The binder covered a mostly helical patch on 5-formyltetrahydrofolate cyclo-ligase from Maricaulaceae, where exposed hydrophobic side chains lay among acidic ones, bordered by loops. Nothing was measured at the bench; every structure and outcome here came from computation.

The target's sequence: MLNGWRKKRLRQRALASRLALAEASPGASRALVDHFPDNVWPAVHTVVAGYWPVRGEIDPRPLMETFMLEQAQLALPVVAGKDAPLQFRAWSPDDALETGAFGIDVPDARKPLLVPSLVLVPLAAFDKRCHRIGYGAGFYDRTLSALRASGPVIAVGLAYEGQRTGQIPAGRHDVALDYVVTEQACYAASD

The starting design, an 88-residue minibinder: MSKKKMNRLKAAVAGLMYDARKYKLTLEEAMKGFEKILKGSGVPEKLIDKTLKRMKEAYDSRGEEEKNISKILAEANIALAKDIKAAE

Predicted complex (target, then binder):
Amino acid sequence: MLNGWRKKRLRQRALASRLALAEASPGASRALVDHFPDNVWPAVHTVVAGYWPVRGEIDPRPLMETFMLEQAQLALPVVAGKDAPLQFRAWSPDDALETGAFGIDVPDARKPLLVPSLVLVPLAAFDKRCHRIGYGAGFYDRTLSALRASGPVIAVGLAYEGQRTGQIPAGRHDVALDYVVTEQACYAASD
Amino acid sequence: MSKKKMNRLKAAVAGLMYDARKYKLTLEEAMKGFEKILKGSGVPEKLIDKTLKRMKEAYDSRGEEEKNISKILAEANIALAKDIKAAE
């Protein structure tokens, strides 16, 4: 109860702060590549799930397009249901998006579903142990749990450095990320 | 070429691909930008010339609706990366 209330308060502050960071940091998205860990850099045919940035999220698309030059396959999340894990549809930068469930822009429904082995995760706040505050709906927690049950998956949070905060309370069902990458640094959970 | 240097080259080309879509770059503008990136990255002039020629040939051989500068840049860079590896 107290951890849930504190987490909700942290989320509210973090989301407001992120909007300001986005406005102040126009080069941040292009700098992510300089801090992305070499040991999880995608290879030919690696399926990389990104996201479509909204509400001041750091834009993953410069990094995703760099991964396209490694001949990785790109995908974007699709909400399959309120309590279900996310699905991922194939996408390339030239594809138009359509409005999907819950008003979220998604790839054309005829694009194939893919199973990612590298997942780029948006967040409101993170700590140096790679615990995060998300949006409160648990989509990525359920999604990472489901993906990891069926195969190896690396989860990398993307953020502005200013989204780093002190120790974030972690519940029993919160799934930690493997890394968080910012325009200034890479944080590894194994540290 | 080191892995780190190759990653930076690819990131610069990805930035040019984005610019090509956003600003609707012409073939000539994209080729100039690509050449600048390749020279700045220390790619041998012979490979730069080969890559730019390949890019123009790809553009000229396509129908109008298939003249996607960003895709042509990506294809040219992927081919260049193979040429760099083969030359080592």

The binder's first helix ran across target V33, W41, E65, L69 and E70. Its fourth helix also met target L69, and a loop reached target D94. Each variant was built on the best design so far, the incumbent, and compared with it.

The first variant, A14→V, was predicted to bind much more poorly. In the binder's first helix, A14 had rested against target E65; valine also met P62 and T66. Binder Y18 gained contacts, but M17 and N77 left target L69, and R21 left target P93. The branched side chain probably wedged the helix out of place.

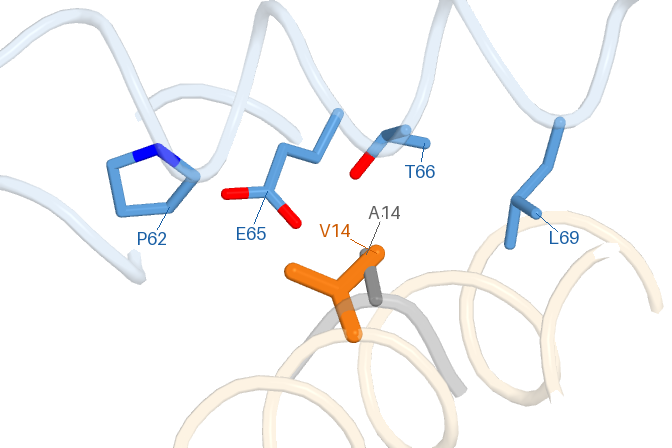
A14→V beside target P62, E65, T66 and L69, with the old side chain gray, the new one orange and target residues blue. These views use one predicted model apiece and draw its polar contacts as dashes; the text counts only contacts that most of the models share.

With R21→L and N77→Y, modelled binding seemed far weaker than the incumbent's. Leucine lay against target P93 and D94 but could not keep arginine's salt bridge to E65. Tyrosine, in the fourth helix, stayed on target L69, while binder Y18 found new contacts. The lost charge pair was a plausible cause, though the two changes could not be separated.

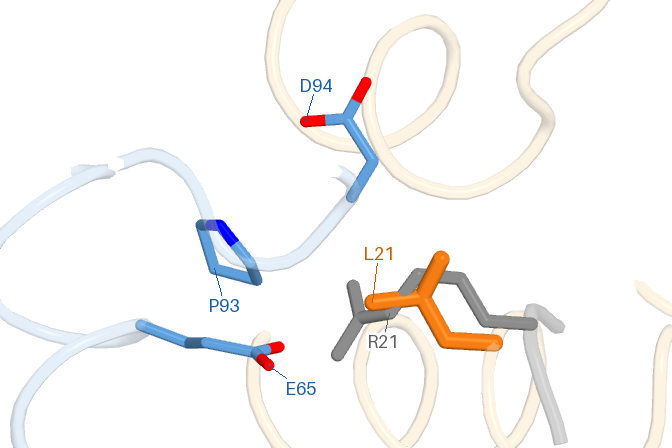
R21→L with target E65, P93 and D94.

I'd call I78→M a heavy loss for predicted binding. This fourth-helix isoleucine had packed against target L69 and Q71, whereas methionine only grazed M68 and L69, and binder N77 slipped off L69 too. A compact, branched side chain apparently filled the spot better than a flexible one.

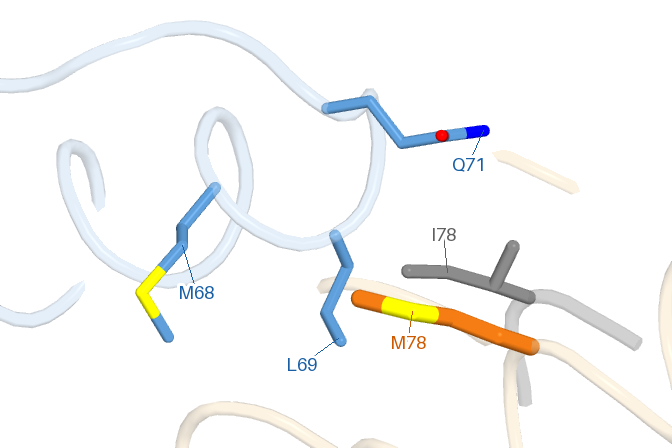
I78→M with target M68, L69 and Q71.

Checked in silico, N7→L looked like a major downgrade. Early in the first helix, leucine kept asparagine's contact with target W41 and added V33, so the contacts alone did not explain the drop. Target D38 and E70 lay nearby, and may have made a purely hydrophobic group unwelcome.

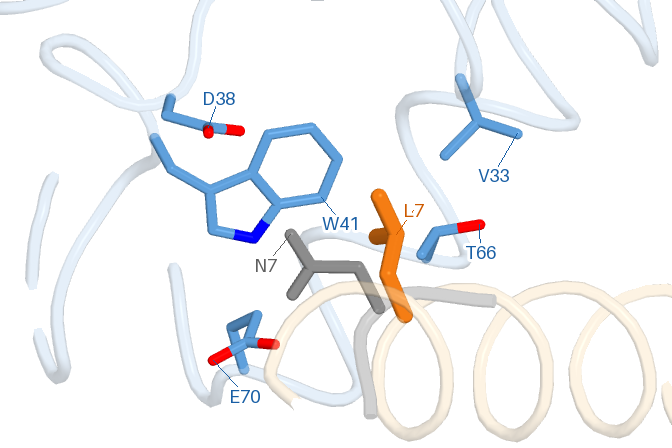
N7→L with target V33, D38, W41, T66 and E70.

My reading of K3→E with D19→P was that expected binding weakened sharply. The original first-helix residues had only brushed target W41 and R30, respectively, and the variant could not be placed reliably on the target. Proline may have broken the helix, or glutamate been repelled by the acidic surface; neither was tested alone.

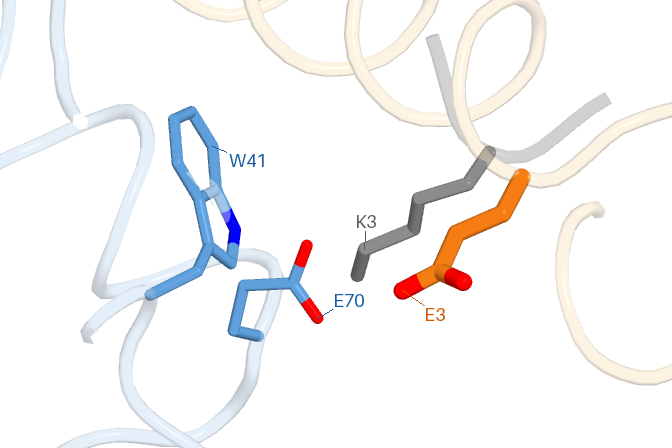
K3→E near target W41 and E70, with the variant laid onto the earlier design's pose.

A14→F was strongly unfavorable for predicted binding. Where alanine had sat against target E65, phenylalanine left the binding arrangement uncertain. Together with the valine result, this suggested that the helix ran too close to the target here to admit a larger side chain.

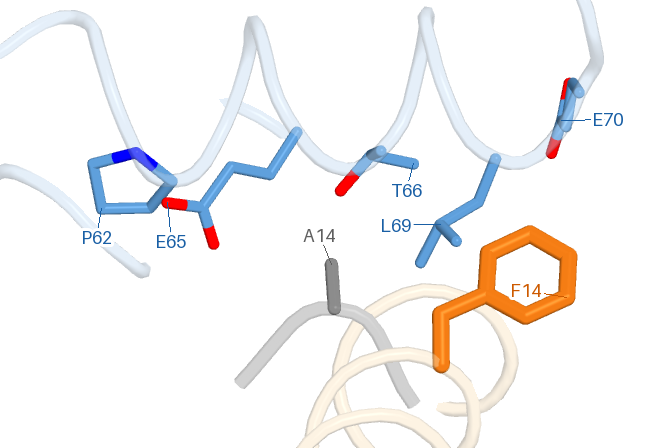
A14→F with target P62, E65, T66, L69 and E70.

The bottom line on N7→F was poorer computed binding. The ring kept the contact with target W41 and reached E70. Binder K4 gained a salt bridge to target D38, while R21 lost target P93. As with leucine, extra hydrophobic surface seemed a poor match for this partly acidic corner.

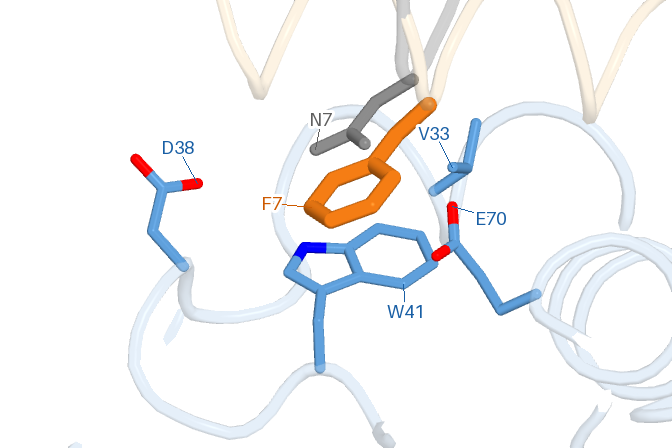
N7→F with target V33, D38, W41 and E70.

The K10→H variant appeared, in the prediction, to bind much less strongly than the incumbent. Both side chains packed from the first helix onto target L69 and E70, but the salt bridge to E70 became a hydrogen bond. The lost charge may have contributed, as may the awkward fit of a rigid ring.

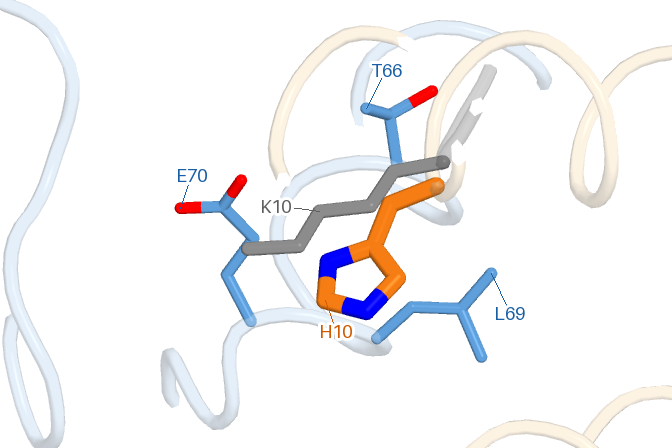
K10→H with target T66, L69 and E70.

I'd rate A11→L with M17→R as neutral for predicted binding. In the first helix, A11 had touched only target V33; leucine added R30, P62 and T66. Arginine traded methionine's packing on target L69 for salt bridges to E65 and D94. Binder S70 replaced N68 in hydrogen bonding to target D94, and N77 left L69. Gains and losses may have cancelled.

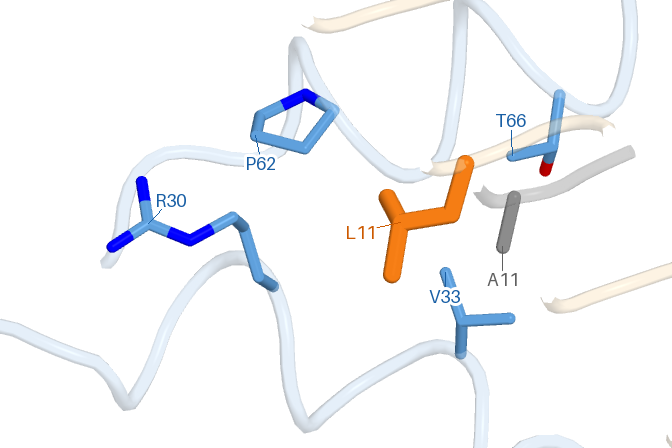
A11→L with target R30, V33, P62 and T66.

In silico, I37→V looked like a wash. This position in the binder's second helix made no lasting target contact with either side chain, so trimming one carbon presumably left the interface alone.

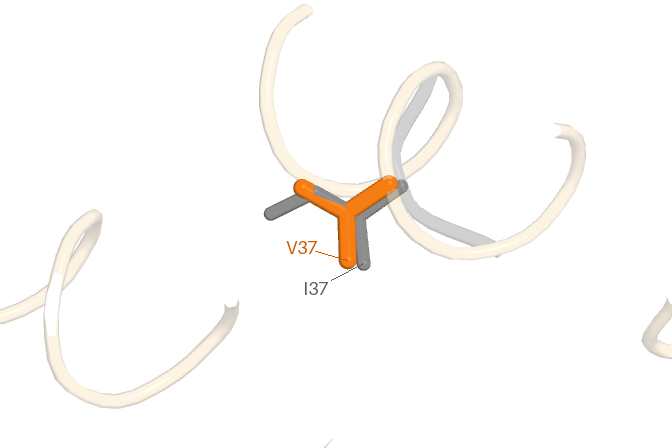
I37→V, with no target residue close enough to be drawn.

My reading of K71→R was that it left expected binding about unchanged. In the fourth helix, lysine had skimmed target D94, and arginine formed a salt bridge with it. A charge pair at the rim probably gained little over leaving both partners in water.

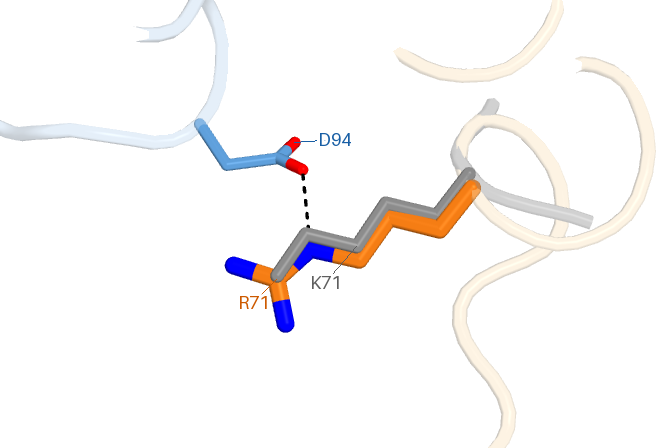
K71→R with target D94.

A11→L was favorable for predicted binding, and became the new incumbent. Leucine extended alanine's contact with target V33 to R30 and P62, probably burying hydrophobic surface that a methyl group could not reach. Binder K3 also settled on target W41, and R21 on target D94. In hindsight, M17→R had apparently offset this benefit, perhaps by uncovering target L69.

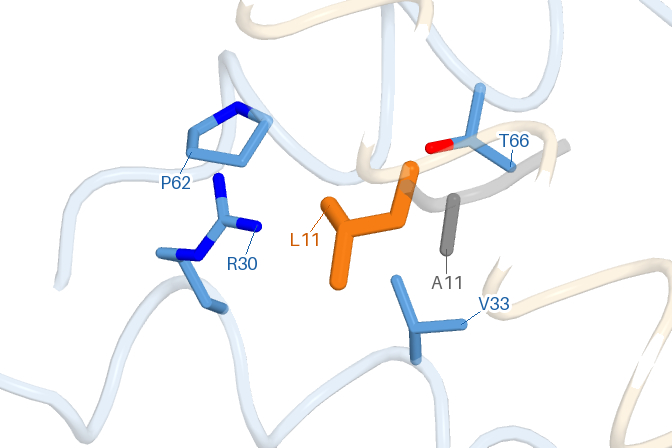
A11→L with target R30, V33, P62 and T66.

For L11→M with S70→P, the bottom line was much poorer modelled binding. Methionine kept target V33 but gave up R30 and P62. Proline, like serine, hardly met target D94, though binder R21 gained a salt bridge there. Either the thinner packing or a proline in the fourth helix could have been responsible.

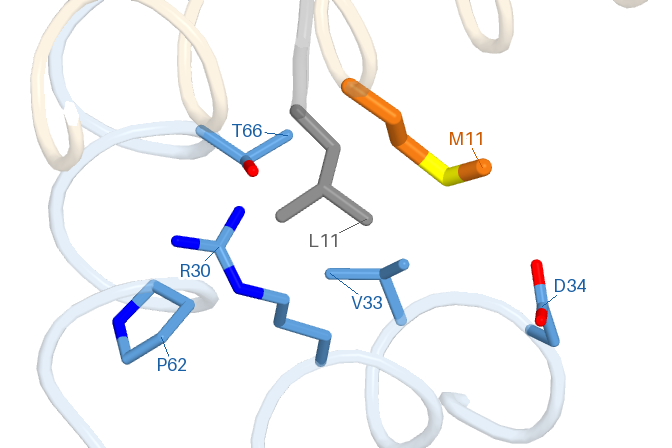
L11→M with target R30, V33, D34, P62 and T66.

The N77→R variant seemed to bind far less strongly than the incumbent in the calculation. Arginine still touched target L69, but contacts shifted along the binder's first helix: N7 gained target V33, and K10 and L11 gained T66, while K3 lost W41, L11 lost P62 and M17 lost L69. A long side chain here may have displaced that helix.

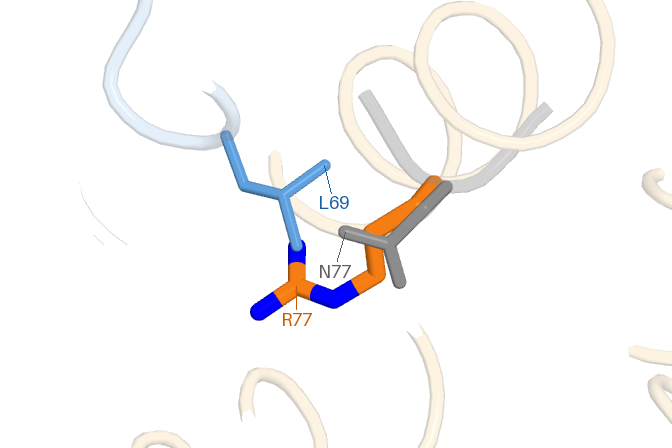
N77→R with target L69.

I'd call L11→F with Y18→H a loss for predicted binding. Phenylalanine met the same target residues as leucine, R30, V33 and P62, and histidine, further along the helix, touched E65 as lightly as tyrosine had. Only binder K3 lost its contact, with target W41. The contacts offered little explanation, and neither change could be singled out.

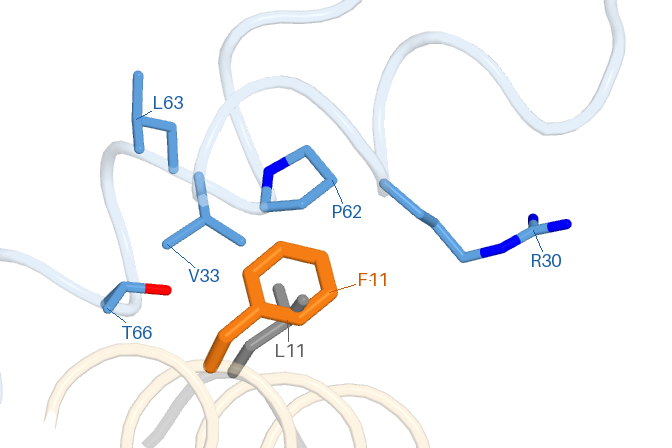
L11→F with target R30, V33, P62, L63 and T66.

Run in silico, K71→P looked about even with the incumbent. Proline lay against target D94 as lysine had, and the hydrogen bond to D94 passed from binder N68 to S70. As with arginine, this rim position seemed to care little about its side chain.

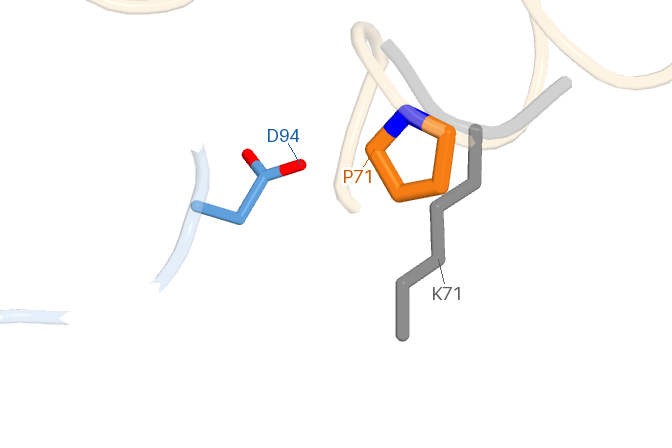
K71→P with target D94.

My reading of N7→R with K10→N was that expected binding strengthened, and the pair joined L11 in the incumbent. Arginine kept the packing on target W41 and added a salt bridge to D38, plausibly suiting both the aromatic and the acidic sides of that corner. Asparagine gave up target E70 and lay against T66 and L69, so the E70 salt bridge was dispensable, at least alongside R7. Binder L11 gained target T66 and I78 gained L69, while K3 left W41. Neither change could take the credit alone.

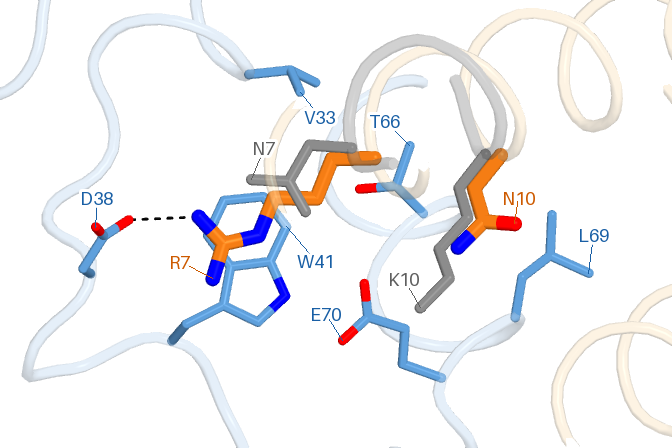
N7→R and K10→N with target V33, D38, W41, T66, L69 and E70.

The best design overall thus carried N7→R, K10→N and A11→L. It was predicted to bind far better than the start, with a confidently modelled interface.

Its sequence: MSKKKMRRLNLAVAGLMYDARKYKLTLEEAMKGFEKILKGSGVPEKLIDKTLKRMKEAYDSRGEEEKNISKILAEANIALAKDIKAAE

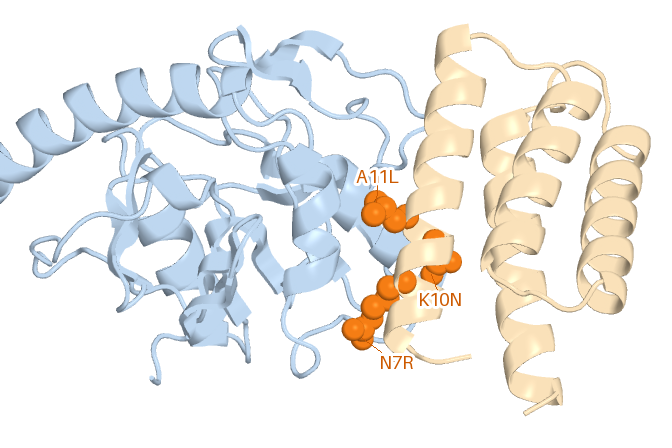
The whole final complex, target pale blue and binder pale orange, with side chains that differ from the start as orange spheres.

The predictions favored a hydrophobic center with charged partners around it. Binder L11 covered target R30, V33, P62 and T66, while N10, V13, M17 and I78 gathered around target L69. Position 14 did best as alanine and position 78 as isoleucine. Around that center, binder R7, favored together with N10, paired with target D38 and lay on W41; R8 paired with target D34 and R21 with target E65. Binder N68 and S70 hydrogen bonded to target D94, although a salt bridge to it from position 71 brought no predicted gain.

The modelled results argued against bulk at binder position 14, leucine or phenylalanine at 7, histidine at 10, methionine at 78 and arginine at 77. More tentatively, they discouraged replacing M17 or R21, or putting proline at 19 or 70. Above all, they favored filling the patch beside target V33 with leucine while keeping the packing around target L69.